Mutating an antibody Fv against a DUF2294 protein

The target was a DUF2294 domain-containing protein from Bacillales, possibly a single domain of it: MKQVKINLPNLTDFEASQCTDTTRAASSGGMSIVNSVNGKRLTLNAIILDSLSHPDSIQIAYTEGVIAIAKNLGDKHTDYKLSKSGKMSVIYNTALVKEIVERYELDYSERTSLTFPVLETDENDGEVIVFIQMKSRVPEVENE

The starting Fv had these heavy chain (HC) and light chain (LC) variable domains: VH: QVQLQESGAELVRPGASVKLSCKASGYDITDRWMNWVKQRPGQGLEWIGNIDAKLGIINYNQKFKDKATLTVDKSSNTAYIQLSSPTSEDSAVYYCTRSGLMGFYWGQGTTLTVSA VL: DIQLTQSPALMSASPGEKVTMTCSASSSVSDMYWYQQKPRSSPKPWIYLSPLLHSGVPARFSGSGSGTSYSLTISSMEAEDAATYYCQQQDKLPVTFGGGTKLELK

Structure prediction before any mutation:
Amino acid sequence: MKQVKINLPNLTDFEASQCTDTTRAASSGGMSIVNSVNGKRLTLNAIILDSLSHPDSIQIAYTEGVIAIAKNLGDKHTDYKLSKSGKMSVIYNTALVKEIVERYELDYSERTSLTFPVLETDENDGEVIVFIQMKSRVPEVENE
Amino acid sequence: QVQLQESGAELVRPGASVKLSCKASGYDITDRWMNWVKQRPGQGLEWIGNIDAKLGIINYNQKFKDKATLTVDKSSNTAYIQLSSPTSEDSAVYYCTRSGLMGFYWGQGTTLTVSA
Amino acid sequence: DIQLTQSPALMSASPGEKVTMTCSASSSVSDMYWYQQKPRSSPKPWIYLSPLLHSGVPARFSGSGSGTSYSLTISSMEAEDAATYYCQQQDKLPVTFGGGTKLELK
């Protein structure tokens, strides 16, 4: 798989995409959230893992439309242990999946897995943070 | 490691156009917006505008559209702000900043003094 | 333009006191930022995508709020916390900052 560096323009001056296509923006994927009766898990692809230097665990934080993932976000954040699955890593955690699904009102009525792209990767004081885009485009025309 | 190195302090006479520089290292300036921010002594922060070096897009705060000109030199990884017809009200520290979801990464600032 | 109004403009606190300052936005802001600035220094990133703390920011700091009302809180004032704090939005152009809250040690 090729290394995908997302050359997204800075968010400072951009509105969300107006595309009505609900497929992932990045072809290489990113983070998948599996919400099935056979198990609930969060999956990180190789690009995310490479960016984080293949940690044993990660921490997760939420904003309105973005999830932050890092080895260390602070003392008050939970450490989620990663299990290897091929070139990916997985967090098997029903409570975590439920929390994310409820927070972002994710719709699993027609599928068991949703995949979310990396929006930006950044670094502060040697600590890498990966930002996952959880909000897709807002289709304002259809609501009128 | 991301660093923004701004040009040294400037003392200019009113009306003498001035150009300040901001050299980025540790990243390619085509990957992020570069902003400029003004801070007058003892006062708050004012966003002047930004430039997307990859697409050549420039956004100006309306307040500064007739004062500031933003440019980049991709080959030297350097951003510039040119201030036209400076007056004493343009005396300030000028920061270059790199945009991101973690907020602005700030240069050390360049002090511009416009002597009457 | 999204106007950010910080309150109070100036405040003092003794060591150990709880400090809370506010940032009110003229319209809804999804992602609020905070910077700490000390004299003769550039602003330092402090809180991003409120309430996330930048690396090296002491845990006594916290961010809260949503929509048009945001706060920065210091659970127990330390001498090194004396500084000016600015809120910032970058949801819509122009990027705007609050007028700042200058926090002094009493």

Residues are numbered sequentially along each chain, not by an antibody scheme, and those without an HC or LC label belong to the target. All structures and binding outcomes here were computed, not measured.

The site centered on the strand running from L119 to N124. HC R32 formed salt bridges with E120 and D122, and HC R98 with D122. Nearby, HC L101, HC M102, LC Y48 and LC L49 gathered around F131, while other LC residues reached A61, T63 and E64. Each mutant was compared with its parent, the best design up to that point.

The first mutant combined HC D31S, N50V and G100D. HC D31 and N50 had no stable contacts, and HC G100 only grazed E120. The combination appeared to compromise predicted binding severely and was discarded. No reliable pose emerged. An aspartate beside E120 may have been repelled, but the mutations were not separated.

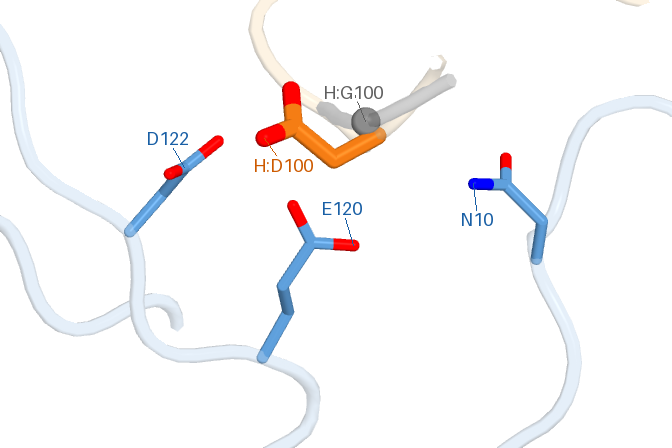
HC G100D overlaid on the parent's pose near N10, E120 and D122, with the old side chain gray, the new one orange and target residues blue. The close-ups each come from a single predicted structure, whose polar contacts are dashed; some don't hold up in repeat predictions, and the text doesn't count them.

LC L52E was paired with LC L93W. LC L52 had rested against A61, while LC L93 had no lasting contact. This pair seemed to hurt modelled binding badly and was dropped. Again the pose was uncertain, so the cost of putting a charge against A61 could not be distinguished from that of a bulky tryptophan.

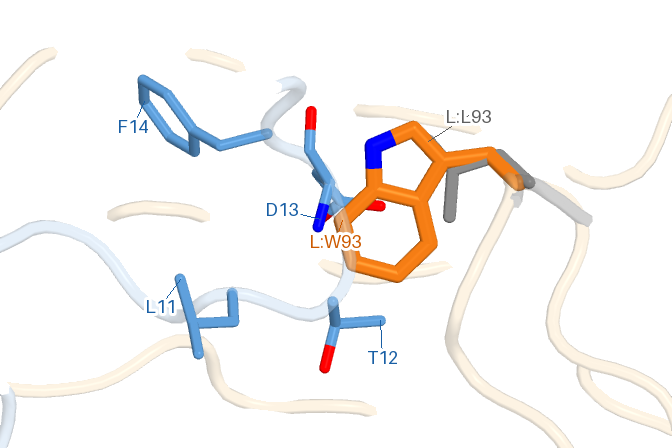
LC L93W overlaid on the parent's pose near L11, T12, D13 and F14.

Next came HC L55R with HC M102L. HC L55 made no steady contact, whereas HC M102 lay against D122, N124, I129 and F131. Predicted affinity turned out higher, and this mutant became the parent. In a shifted pose, HC L102 kept its partners except I129, and HC R55 still engaged nothing. The less flexible leucine may have fitted better, or the arginine may have complemented the acidic target from a distance.

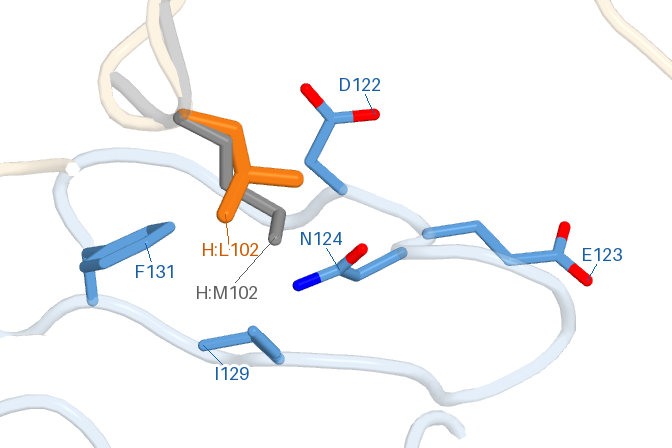
HC M102L with D122, N124, I129 and F131.

LC D31Y replaced an aspartate that only brushed T63 and R137. Its computed binding was stronger than the parent's, and it was carried forward. The pose adjusted, and the tyrosine packed against T63 and E64 and hydrogen-bonded to the G65 backbone. It probably helped by covering this loop while removing a negative charge near E64.

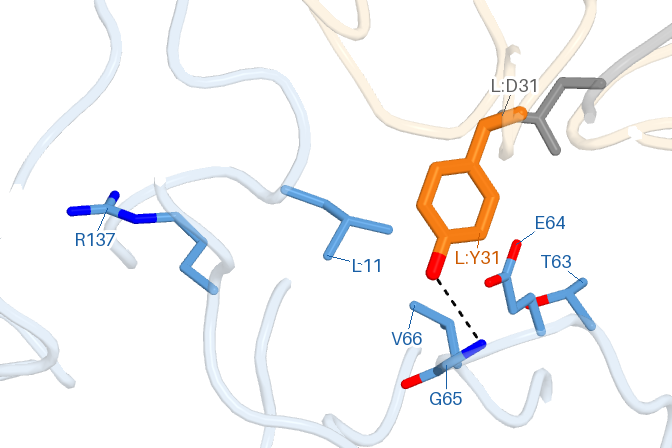
LC D31Y with T63, E64, G65 and V66.

HC D31R and LC L93S changed positions that both lacked stable contacts. They appeared to weaken predicted binding greatly and were not kept. HC R31 just reached N7, LC S93 remained unengaged, and a shift brought LC L52 against T63. These contacts did not explain the loss.

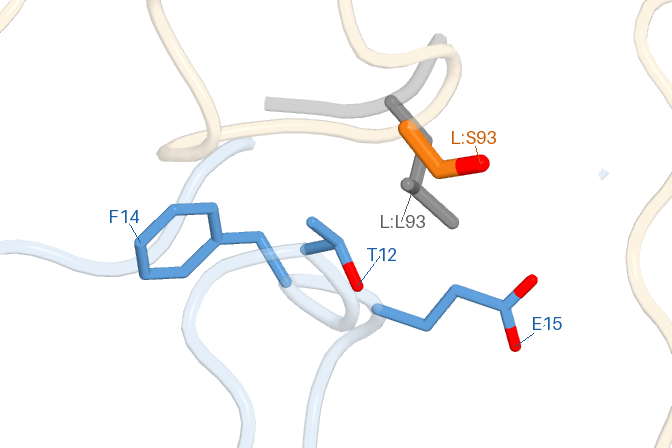
LC L93S near T12, F14 and E15.

LC D91Y altered another residue with no steady partner. It seemed to hurt modelled binding, and the parent was retained. The new ring only skimmed R137 and V138, while LC Y31 lost its packing on E64 and its bond to G65. The added bulk may have moved the Fv away from better contacts.

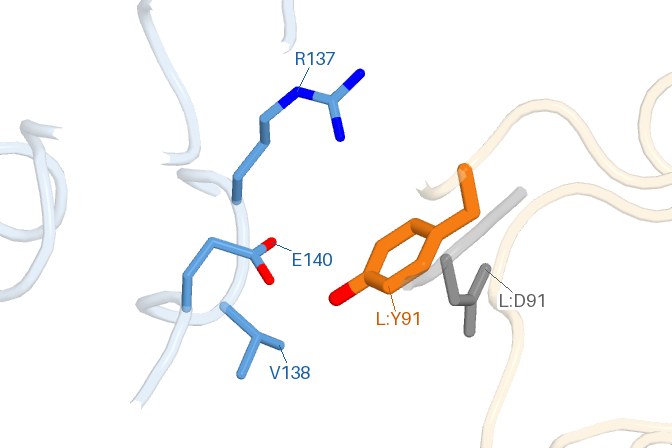
LC D91Y near R137, V138 and E140.

HC L102H replaced the leucine lying against D122, N124 and F131. Predicted affinity came out far lower, and the leucine stayed. In the altered pose, histidine touched D122 and I129 but neither N124 nor F131. A polar ring was probably a poor substitute for an aliphatic side chain beside F131.

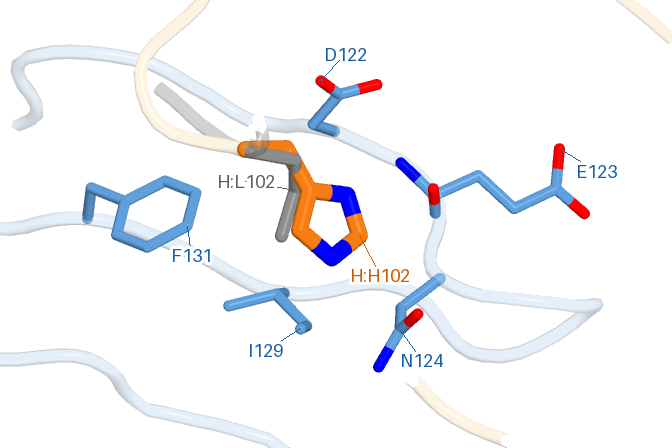
HC L102H with D122, N124, I129 and F131.

The same HC L102H mutation was then combined with HC R32Y and R55Q. HC R55 had no stable contact, but HC R32 packed on E120, paired with E120 and D122, and bonded to the T121 backbone. This mutant's computed binding was far weaker than the parent's, and it was discarded. It gave no dependable pose. Losing the salt bridges was plausibly costly, but the histidine alone had already caused a large predicted loss.

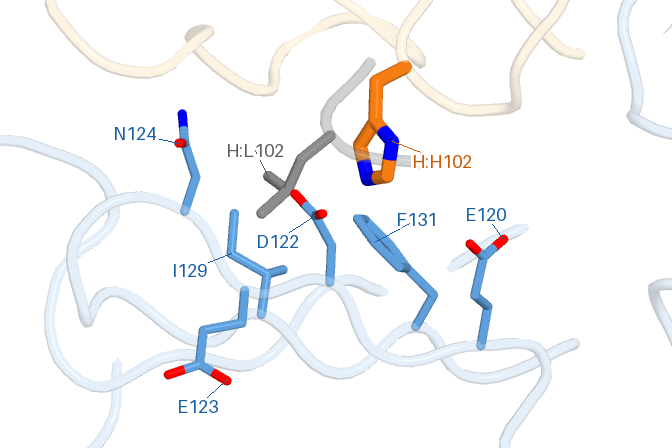
HC L102H, from the triple mutant, near E120, D122, N124 and F131.

Another mutant joined HC D31E, HC L102M and LC Q90M. Of the old residues, only HC L102 had steady contacts, with D122, N124 and F131. The set appeared to compromise predicted binding heavily and was dropped. HC M102 exchanged N124 for I129, LC M90 met P9, and HC E31 found no partner. As the pose moved, LC Y31 traded packing on E64 for V66. No single mutation could be blamed.

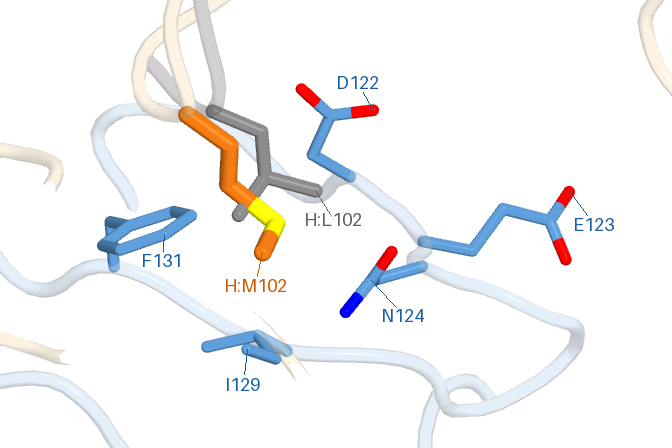
HC L102M with D122, N124, I129 and F131.

LC P51H replaced a CDR-L2 proline that had no lasting contact. It seemed to help modelled binding and gave the new parent. The histidine hydrogen-bonded to the Y62 backbone, and in the adjusted pose LC Y31 gained a bond to T63. Unlike proline, histidine can donate a hydrogen bond, which probably helped secure this edge of the site.

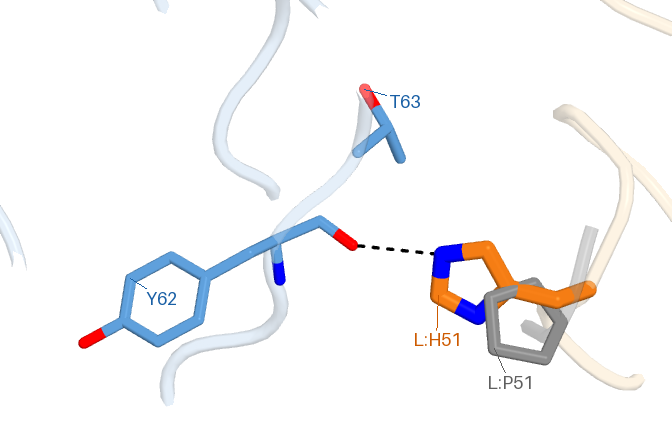
LC P51H with Y62 and T63.

HC S99E, LC S30L and LC S55R were introduced together. HC S99 had no stable partner, LC S30 by now only grazed E64, and LC S55 lay against N124 and bonded to it through its own backbone. Predicted affinity proved higher, and all three were carried forward. The pose shifted, with LC R55 keeping the N124 contacts, packing on D125 and E127, and forming a salt bridge with E127. LC L30 packed on E64, while HC E99 only brushed N10 and L11. The salt bridge and added packing were plausible contributors, though neither was tested alone.

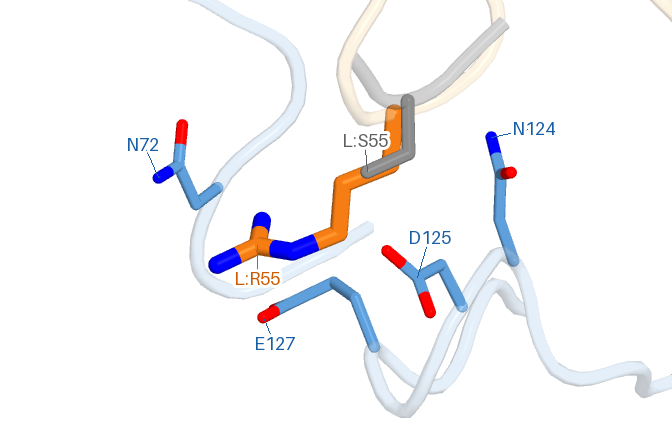
LC S55R with N124, D125 and E127.

LC L49G removed a side chain that packed against both T63 and F131. Computed binding was much weaker than the parent's, so the leucine was kept. Glycine scarcely reached T63, the pose moved, and LC Y31 lost a bond it had acquired to the V66 backbone. The mutation probably left a cavity between the loop and F131.

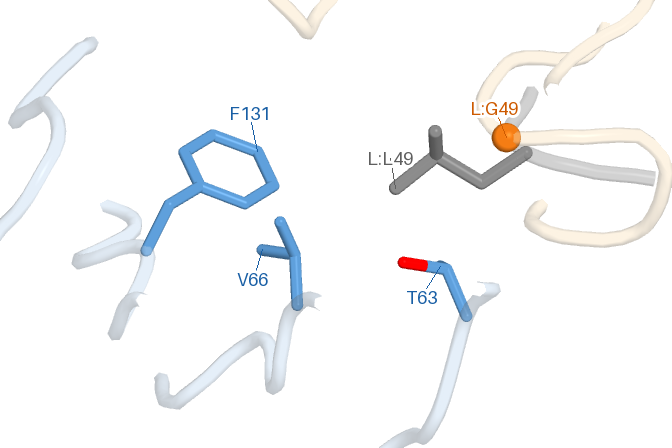
LC L49G with T63, V66 and F131.

HC L101Y changed a CDR-H3 leucine that contacted L11, L119, E120 and F131 and bonded to E120 through its backbone. It appeared to reduce predicted binding and was not adopted. Tyrosine preserved most of these interactions but touched V66 in place of L11. A flat ring may have fitted this largely hydrophobic pocket less well than a branched side chain.

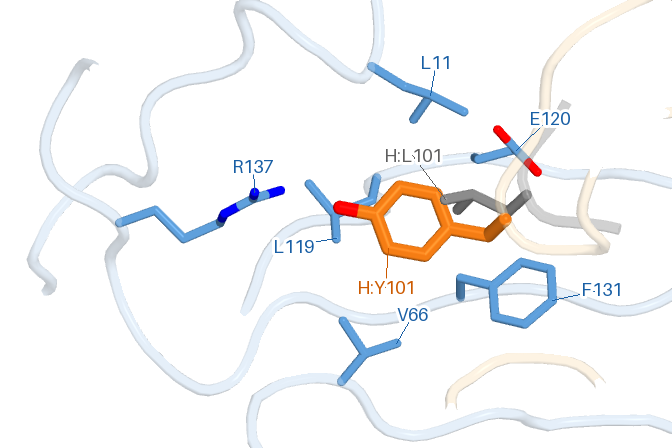
HC L101Y with L11, V66, L119, E120 and F131.

LC H51S was combined with LC D91S. LC H51 bonded to the Y62 backbone, and LC D91 now shared a backbone-to-backbone hydrogen bond with T12. The pair seemed to hurt modelled binding and was set aside. Neither serine held a steady contact. LC L52 gained T63, but LC L30 and Y31 both left E64. Serine was perhaps too short to reach Y62, while the lost T12 bond, which needed no side chain, more likely reflected the changed pose.

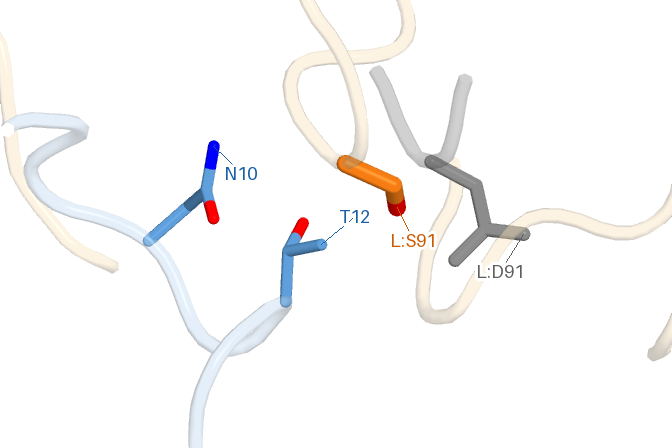
LC D91S near N10 and T12.

HC L101F again replaced the leucine nestled among L11, L119, E120 and F131. Predicted affinity turned out much lower, and the parent stood. Like tyrosine, phenylalanine kept the backbone bond to E120 and exchanged L11 for V66. In addition, LC Y31 lost its bond to the V66 backbone. Both aromatic results suggested that shape mattered here beyond hydrophobicity alone.

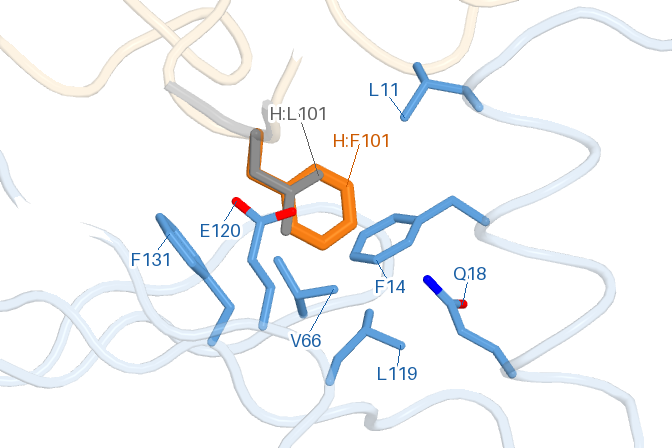
HC L101F with L11, V66, L119, E120 and F131.

The best design carried HC L55R, S99E and M102L with LC S30L, D31Y, P51H and S55R. It had a confidently modelled interface and was predicted to bind far better than the starting Fv: VH: QVQLQESGAELVRPGASVKLSCKASGYDITDRWMNWVKQRPGQGLEWIGNIDAKRGIINYNQKFKDKATLTVDKSSNTAYIQLSSPTSEDSAVYYCTREGLLGFYWGQGTTLTVSA VL: DIQLTQSPALMSASPGEKVTMTCSASSSVLYMYWYQQKPRSSPKPWIYLSHLLHRGVPARFSGSGSGTSYSLTISSMEAEDAATYYCQQQDKLPVTFGGGTKLELK

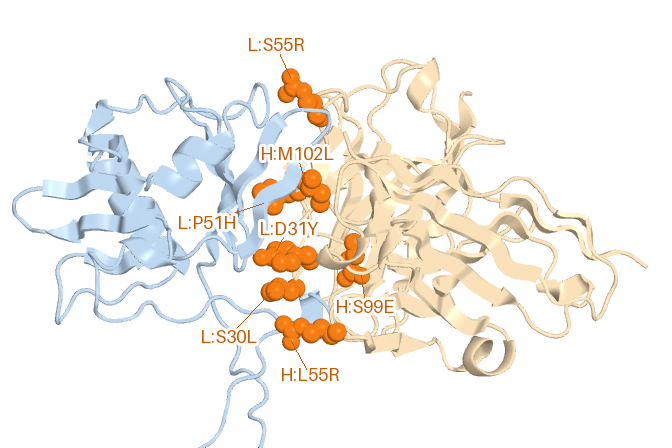
The final complex, with the target pale blue, the Fv pale orange and the mutated side chains as orange spheres.

For this target, the predictions favored a hydrophobic center with leucines at HC 101, HC 102 and LC 49, joined by LC Y48 around F131. Arginines met the acidic residues alongside it: HC R32 and R98 at E120 and D122, and LC R55 at E127, although their separate contributions were not established. The stretch from Y62 to V66 favored side chains able to hydrogen-bond to its backbone, namely tyrosine at LC 31 and histidine at LC 51, with LC L30 packing on E64. HC W33 and the LC D91 backbone held the segment from P9 to T12.

The predictions argued against aromatic rings at HC 101, histidine at HC 102, glycine at LC 49 and tyrosine at LC 91. New acidic residues at HC 100 or LC 52, and changes at HC 31 or LC 93, also warranted caution, though they were tested only in combinations.